Engineer: The target is ferrous iron transport protein A from Clostridium: MQSLAKVQAGESCEIKWMFGNADVMNFLERYGIKEGSRIRVLGRVLDGLIIGNGKVRLALGDEVAERIQV

The starting antibody Fv is: VH: EVQLQQSGGELAKPGASVKMSCKSSGYDLTKDAMHWAKQAAGAGLEWIGYIYAGIRLIAYNAAFKGKATLAADKSSSTAYMAAAALTSEDSAVYYCARQDLNGESYWGQGTTLTVSS VL: DVLMTQAPLTLPVSLGDQASISCRSSQALVDSKGNILLEWYLQKPGQSPALLIYKASNRFSGVPDRFSGSGSGTDFTLKISRVEAEDLGVYYCFQDHEGPFTFGGGTKLEIK

The predicted pose of the binder on its target:
Amino acid sequence: MQSLAKVQAGESCEIKWMFGNADVMNFLERYGIKEGSRIRVLGRVLDGLIIGNGKVRLALGDEVAERIQV
Amino acid sequence: EVQLQQSGGELAKPGASVKMSCKSSGYDLTKDAMHWAKQAAGAGLEWIGYIYAGIRLIAYNAAFKGKATLAADKSSSTAYMAAAALTSEDSAVYYCARQDLNGESYWGQGTTLTVSS
Amino acid sequence: DVLMTQAPLTLPVSLGDQASISCRSSQALVDSKGNILLEWYLQKPGQSPALLIYKASNRFSGVPDRFSGSGSGTDFTLKISRVEAEDLGVYYCFQDHEGPFTFGGGTKLEIK
């Protein structure tokens, strides 16, 4: 298990658990990003990463990504 | 009360880029998500994405991949949407809309983009 | 994507009639807290969309009580008990339960 913030671009993973601000978690859930979701890291930017599930793309700041365990 | 003021209409040539703005007043931009939607003439509404500036979260509809870029400037309480590689199919009214945690929403007046042929 | 299907596409009415507009989602819109993340908007000619109903049944501030929303699961209804001239326009349902967020195709309420 590792932080999503450490996953290499091009890799797919399953979200094992998430923690943090309830509002953030609620917005991620609205995108279907929750425990058990499969996502792919599409790329990295200076202060975050881009993930997707084929239907949506999300740009996450490092502080959000660090709270997601895969 | 809460108001969203969108930037004025744009006339652009094919292949150009535009950047439109949505300035909020009466609330803290970092507290809610700012949504963007497109409505082509005579058509329905299409969700582009949202930005939640307080937590650096941006979400895009995959249908707008490579077209739309969302940003926000907290110090001026302004959200932005840029559209690139314009074609006549990008001609539309673009709306920003603030949504609170209860699901209540407030819409800007729209920015009309016309891409010449 | 969650498909939002509205019916009818055009609803001709006489002023004073009751009107009923249907919206069907391709999946349930209930979140983990039991909220139904379904909204109704009215877009009057030449105007921005304006919120009428949020969470399936809650009227937004200033919306007359002749508007009511109901439904659960995948079937939702907006009712107008007595149509007035100011109610004419296009009605959209919208889901913000699962991204990408999606609108219904719209129902145009017009005078027959």
């Amino acid at each position: 298990m590792q932080s999503l913030a450490k996953v290499q671009a091009g890799e797919s993973c399953e979200i094992k658990w998430m923690f943090g601000n309830a509002d953030v978690m609620n917005f991620l859930e609205r995108y279907g990003i929750k425990e058990g979701s499969r996502i792919r890291v599409l790329g990295r930017v200076l202060d975050g990463l881009i993930i997707g599930n084929g239907k949506v793309r999300l740009a996450l700041g490092d502080e959000v990504a660090e709270r997601i365990q895969v | 009360e809460v108001q969203l003021q969108q930037s004025g209409g744009e006339l652009a040539k094919p292949g150009a880029s535009v950047k439109m703005s949505c300035k909020s007043s009466g609330y803290d931009l970092t507290k809610d998500a700012m949504h963007w939607a497109k409505q082509a003439a005579g058509a329905g509404l299409e969700w582009i994405g949202y930005i939640y500036a307080g937590i650096r979260l941006i979400a895009y509809n995959a249908a707008f991949k490579g077209k739309a870029t969302l940003a926000a400037d907290k110090s001026s309480s302004t959200a932005y949407m840029a559209a690139a590689a314009l074609t006549s199919e990008d001609s539309a009214v673009y709306y920003c809309a603030r949504q609170d945690l209860n699901g209540e929403s407030y819409w800007g007046q729209g920015t009309t983009l016309t891409v010449s042929s | 994507d969650v498909l939002m299907t509205q019916a009818p596409l055009t609803l001709p009415v006489s002023l004073g009639d009751q009107a009923s507009i249907s919206c069907r989602s391709s999946q349930a819109l209930v979140d983990s807290k039991g909220n139904i993340l379904l909204e109704w908007y009215l877009q009057k000619p030449g105007q921005s969309p304006a919120l009428l109903i949020y969470k399936a049944s809650n009227r937004f501030s200033g919306v007359p009580d002749r508007f009511s929303g109901s439904g659960s699961g995948t079937d939702f209804t907006l009712k107008i008990s007595r149509v007035e001239a100011e109610d004419l326009g296009v009605y959209y349902c919208f889901q913000d339960h699962e991204g990408p967020f999606t609108f219904g195709g719209g129902t145009k309420l017009e005078i027959k």

Which site are we looking at?

Analyst: It spans the target's helix from D23 to Y31, its strand from V56 to G61, helical E63 and V64, and nearby loop residues. Numbering runs sequentially along each chain, without an antibody scheme. All structures and binding changes here are computational predictions, unconfirmed by measurement. The starting antibody has no reliable placement on the target.

Engineer: What does heavy A33S with light S32R do?

Analyst: Predicted affinity is about the same. Light R32, in CDR-L1, forms a salt bridge with target E29, while heavy S33, in CDR-H1, finds no lasting partner. The charge pair brings no clear gain, so the starting design remains the incumbent.

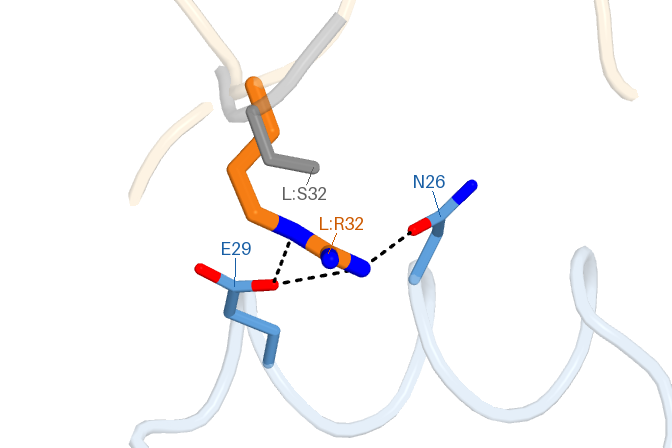
Light S32R with target N26 and E29, showing the old side chain in gray, the new in orange and the target in blue. The close-ups each come from a single predicted structure, whose polar contacts are dashed; the description keeps to bonds found in a majority of the models.

Engineer: And heavy I58L with light D96Y?

Analyst: Computed binding goes down. The mutations move a branch point in CDR-H2 and replace an acid with an aromatic ring in CDR-L3. Neither version docks convincingly, so contacts cannot say why.

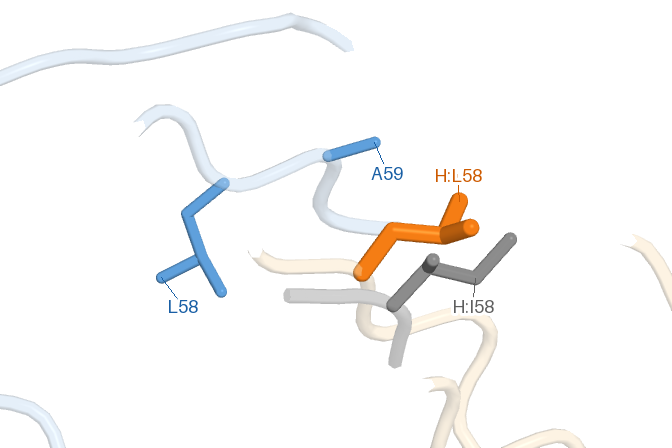
Heavy I58L with target L58 and A59.

Engineer: How does light P100K/F101L fare?

Analyst: Predicted affinity is lower. CDR-L3 gives up a rigid proline and an aromatic ring, which might alter its shape, but there is no dependable complex to check that against.

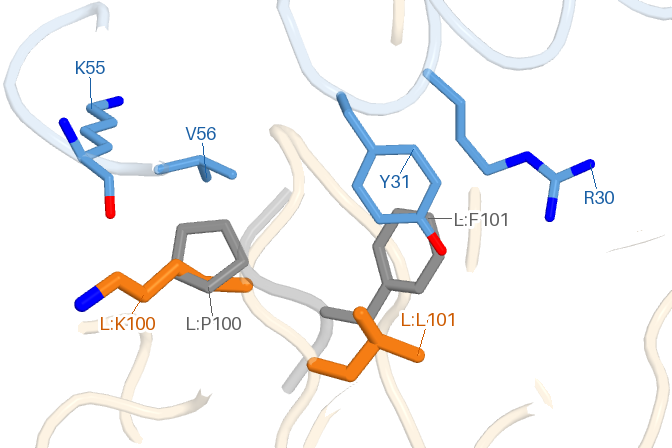
Light P100K/F101L with target R30, Y31, K55 and V56.

Engineer: What about heavy A33I/L57K?

Analyst: This candidate has lower predicted affinity. It adds bulk to CDR-H1 and puts a charge in place of a CDR-H2 leucine. Its placement is uncertain, and neither mutation can be singled out.

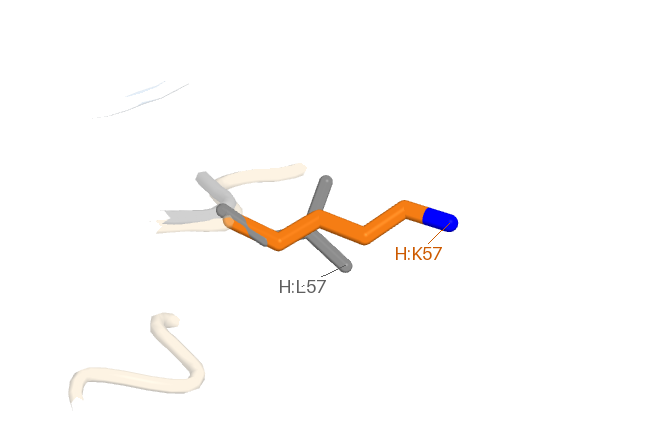
Heavy L57K, with the old binder laid onto the new pose and no target residue close enough to draw.

Engineer: Suppose we take heavy Y52K/R56Y.

Analyst: Computed binding drops. CDR-H2 effectively trades the positions of a ring and a positive charge, and the antibody still finds no settled orientation.

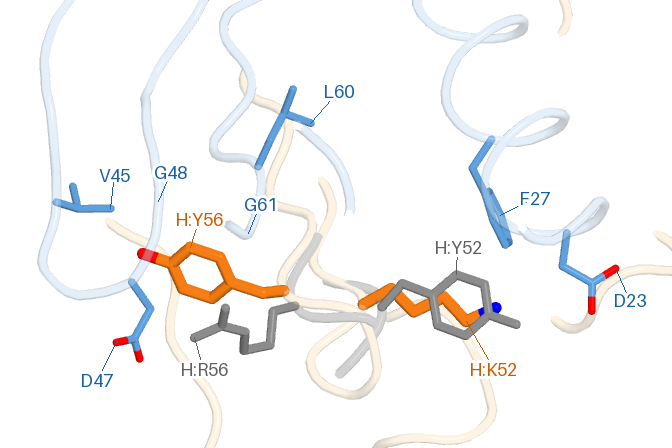
Heavy Y52K/R56Y with target residues including D23, F27, D47 and G61.

Engineer: What comes of heavy L101K with light H97N?

Analyst: Predicted affinity hardly moves. A charge enters CDR-H3 and a small amide enters CDR-L3, with no trustworthy contacts for either. The incumbent stays.

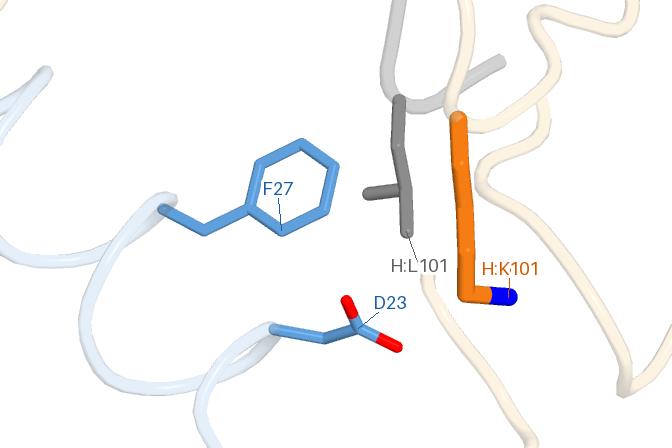
Heavy L101K with target D23 and F27.

Engineer: And light L37D/G99R?

Analyst: Down goes computed binding. CDR-L1 gains an acid and CDR-L3 exchanges a flexible glycine for a long basic side chain. With the docking unresolved, the cause is unclear.

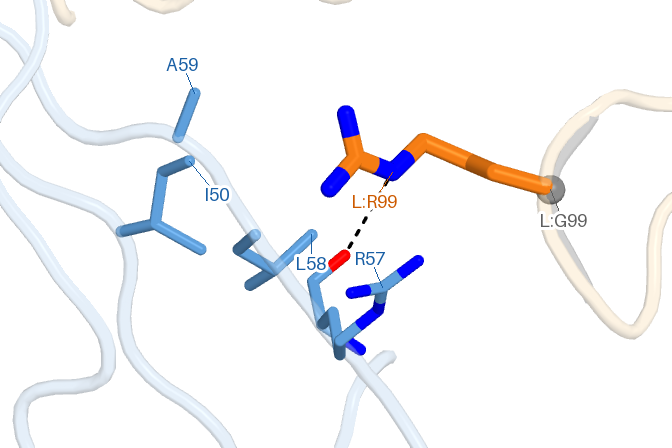
Light G99R with target I50, R57, L58 and A59, the old binder laid onto the new pose.

Engineer: What happens with heavy I55F/Q99D?

Analyst: Computed binding is essentially level. A ring in CDR-H2 and an acid in CDR-H3 leave the interface undefined, and the pair is not kept.

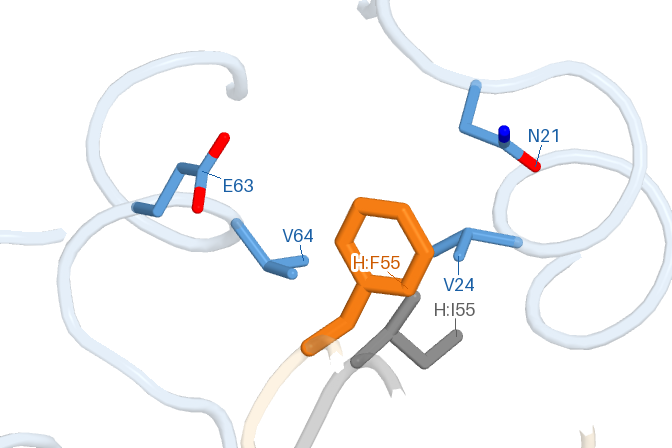
Heavy I55F with target N21, V24, E63 and V64.

Engineer: How about heavy I58Y with light E98Y?

Analyst: The predicted affinity comes out lower. Tyrosines offer broad packing surfaces, but these, in CDR-H2 and CDR-L3, give no credible binding arrangement.

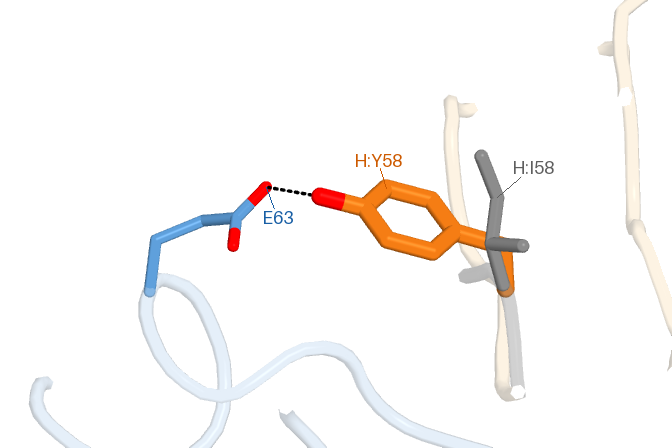
Heavy I58Y with target E63, the old binder laid onto the new pose.

Engineer: What does heavy Y52R with light H97F give?

Analyst: Lower predicted affinity. CDR-H2 swaps a ring for a positive charge and CDR-L3 becomes more hydrophobic, with no reliable contacts to explain the decline.

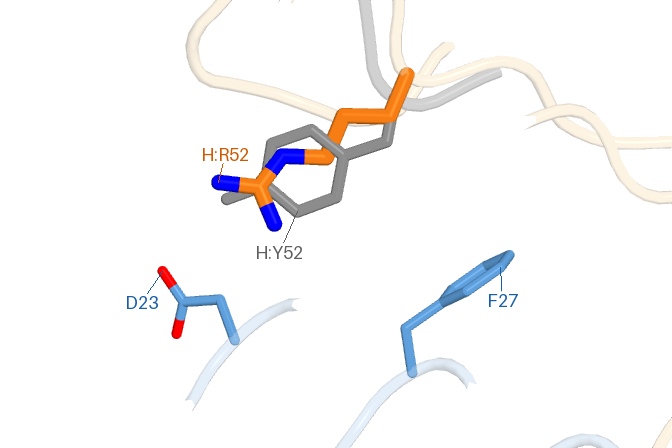
Heavy Y52R with target D23 and F27.

Engineer: And heavy Y52R/L101F?

Analyst: Computed binding falls, and this candidate, with its new CDR-H3 ring, cannot be placed firmly either. Every pair so far with a basic residue at heavy 52 loses ground. That suggests a poor fit there, although the mutation never appears alone.

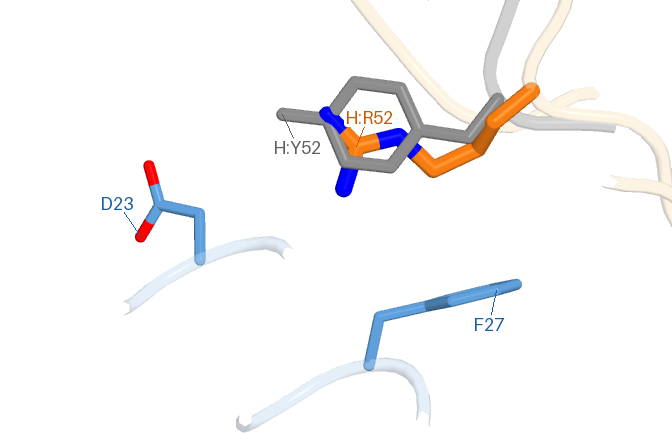
Heavy Y52R with target D23 and F27.

Engineer: Where does heavy L57R with light E98P land?

Analyst: Below the incumbent in predicted affinity. Heavy 57 again takes a charge, and proline constrains the CDR-L3 backbone. Either could matter, but the complex is too uncertain to tell.

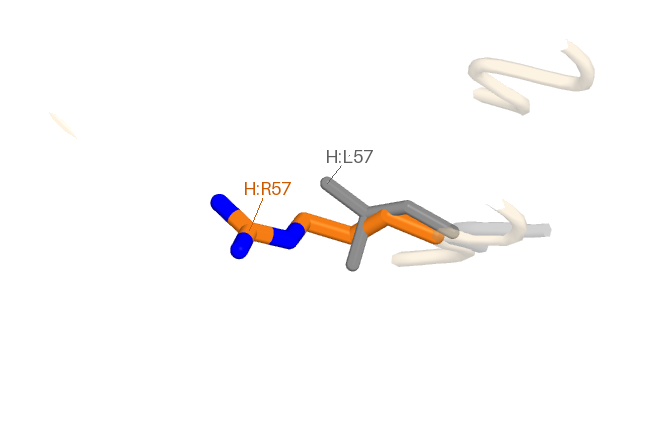
Heavy L57R, with the old binder laid onto the new pose and no target residue within drawing range.

Engineer: What about light D96L/F101H?

Analyst: Computed binding goes up, and a defined interface appears. In CDR-L3, light L96 makes a backbone hydrogen bond to target R30. Light H101 rests against target R30 and Y31 and hydrogen-bonds to Y31. Histidine keeps a flat ring while adding polar nitrogens that phenylalanine lacks, which plausibly suits this end of the helix. The credit belongs to the pair, and this candidate becomes the incumbent.

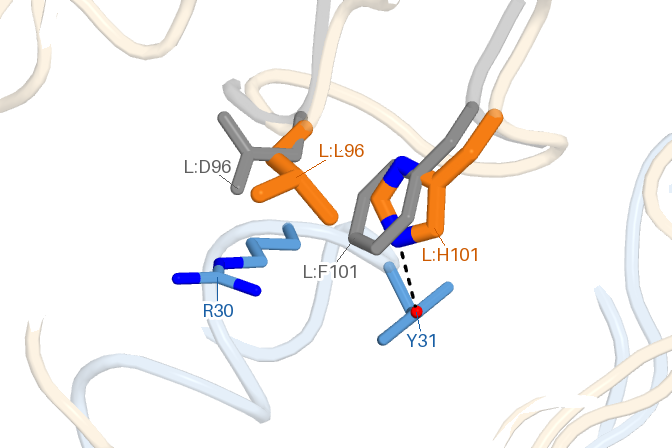
Light D96L/F101H with target R30 and Y31.

Engineer: On that background, what does heavy Y50E/R56K do?

Analyst: Predicted affinity is much higher. Both positions are in CDR-H2. Heavy Y50 only packs against target Y31, whereas E50 lies against F27 and Y31, hydrogen-bonds to Y31 and forms a salt bridge with R30. Heavy K56 keeps the arginine's salt bridge to target E63 and its backbone hydrogen bond with G61, but lets go of D47 and no longer packs against G61.

Nearby, heavy Y52 and I55 gain contact with target D23, and heavy L57 with target V24. Heavy L101 leaves target F27, and light L96 loses its bond to target R30. The glutamate's new polar pairing is a likely contributor, though not isolated. Both mutations join the incumbent.

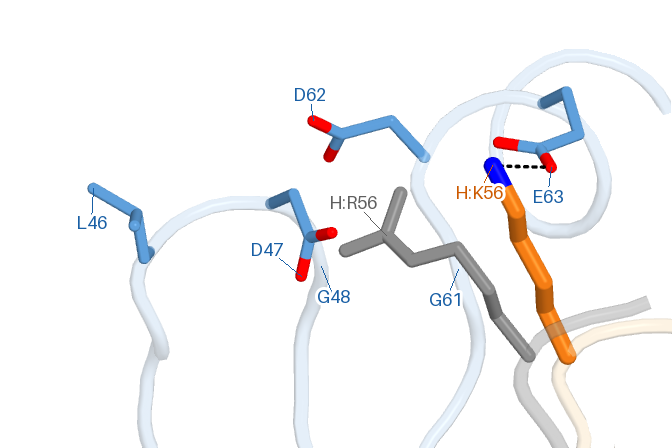
Heavy R56K with target residues including D47, G61 and E63.

Engineer: What follows from heavy Y52H/L57I?

Analyst: Computed binding rises. Heavy H52 stays against target F27 but gives up the tyrosine's hydrogen bond and packing with D23. Heavy I57 keeps the leucine's hydrophobic patch of target F27, L28, L60 and V64, losing V24. Elsewhere, light S32 gains a backbone hydrogen bond to target E29, light K33 bonds to target N26 and light L96 settles against target R30, while heavy Y60 stops packing on target R57.

The mutated residues themselves lose contacts, so the gain may come from a shift that seats the light chain better. This is the new incumbent.

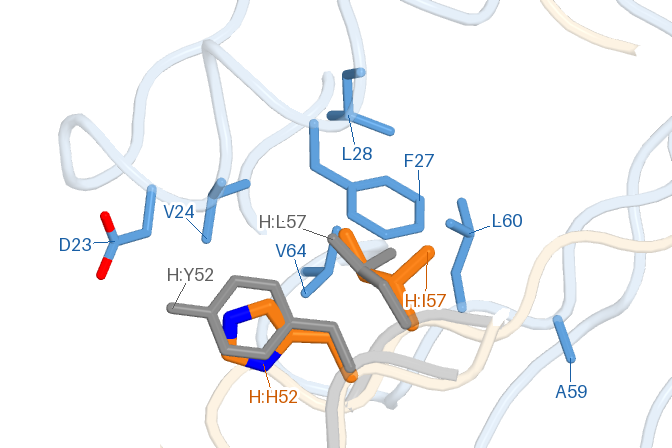
Heavy Y52H/L57I with target residues including D23, F27, L28, L60 and V64.

Engineer: And heavy E50D with light P100D?

Analyst: Predicted affinity is lower. Heavy D50 still hydrogen-bonds to target Y31 but loses the R30 salt bridge and the F27 packing, probably because aspartate is a carbon shorter. Light D100 retains the proline's contact with target K55 but not V56. Light H101 also loses a hydrogen bond to target R30, and light E98 ends up near the like-charged target E29.

Heavy A33 and W47 pick up some packing, while heavy I55 and A59 shed some. Either mutation could be responsible for the decline, and neither is kept.

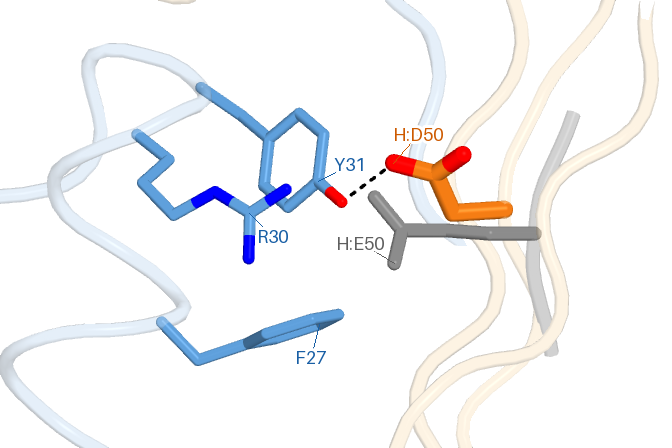
Heavy E50D with target F27, R30 and Y31.

Engineer: What is the effect of heavy A53L/I55Y?

Analyst: Computed binding is about unchanged. Heavy 53 has no persistent target contact as alanine or leucine, and heavy Y55 covers the same target D23, V24 and F27 as isoleucine. Heavy K56 gains packing on target E63, but heavy A59 leaves target F27 and light S32 loses its hydrogen bonds to target E29. The extra bulk seems to buy nothing, and the incumbent stands.

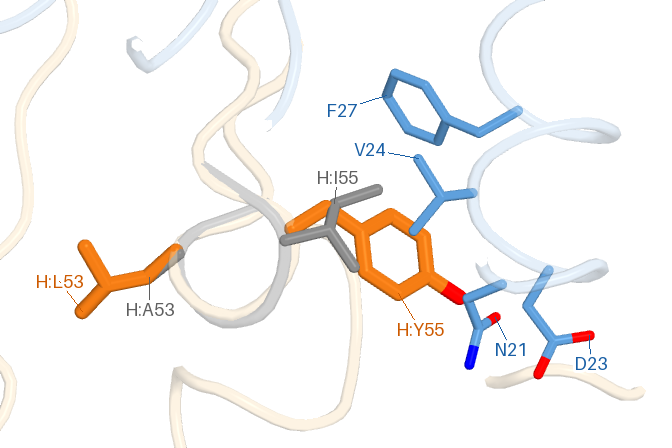
Heavy A53L/I55Y with target N21, D23, V24 and F27.

Engineer: Which design comes out best overall?

Analyst: The one carrying heavy Y50E/Y52H/R56K/L57I and light D96L/F101H. Its predicted affinity is far higher than the start's, and its interface is modelled with confidence: VH: EVQLQQSGGELAKPGASVKMSCKSSGYDLTKDAMHWAKQAAGAGLEWIGEIHAGIKIIAYNAAFKGKATLAADKSSSTAYMAAAALTSEDSAVYYCARQDLNGESYWGQGTTLTVSS VL: DVLMTQAPLTLPVSLGDQASISCRSSQALVDSKGNILLEWYLQKPGQSPALLIYKASNRFSGVPDRFSGSGSGTDFTLKISRVEAEDLGVYYCFQLHEGPHTFGGGTKLEIK

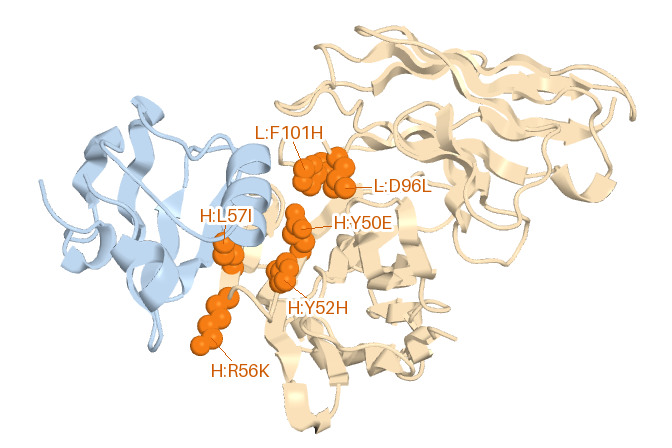
The final complex, with the target pale blue, the binder pale orange and side chains that differ from the start as orange spheres.

Engineer: So what does this target want from a binder?

Analyst: The predictions favor an interface carried mainly by CDR-H2 and CDR-L3. Target R30 and Y31 suit polar partners that also pack: a full-length glutamate at heavy 50 and a histidine at light 101, with light L96 alongside. Target F27 and its hydrophobic neighbors suit nonpolar side chains at heavy 55 and 57 and a ring at heavy 52. Target E63 pairs with a positive charge at heavy 56.

The backbone matters too. Heavy K56, I58, Y60 and A62 make main-chain hydrogen bonds with target G61, A59, R57 and K55, respectively, running along the strand's edge. Light P100 packs against target K55 and V56, while light S32 and K33 offer hydrogen bonds to target E29 and N26.

The predictions argue against basic residues at heavy 52 or 57 and against shortening heavy E50 while making light 100 acidic, and they show no benefit from more bulk at heavy 53 and 55. Since all these mutations come in pairs, advice on any single position remains an inference.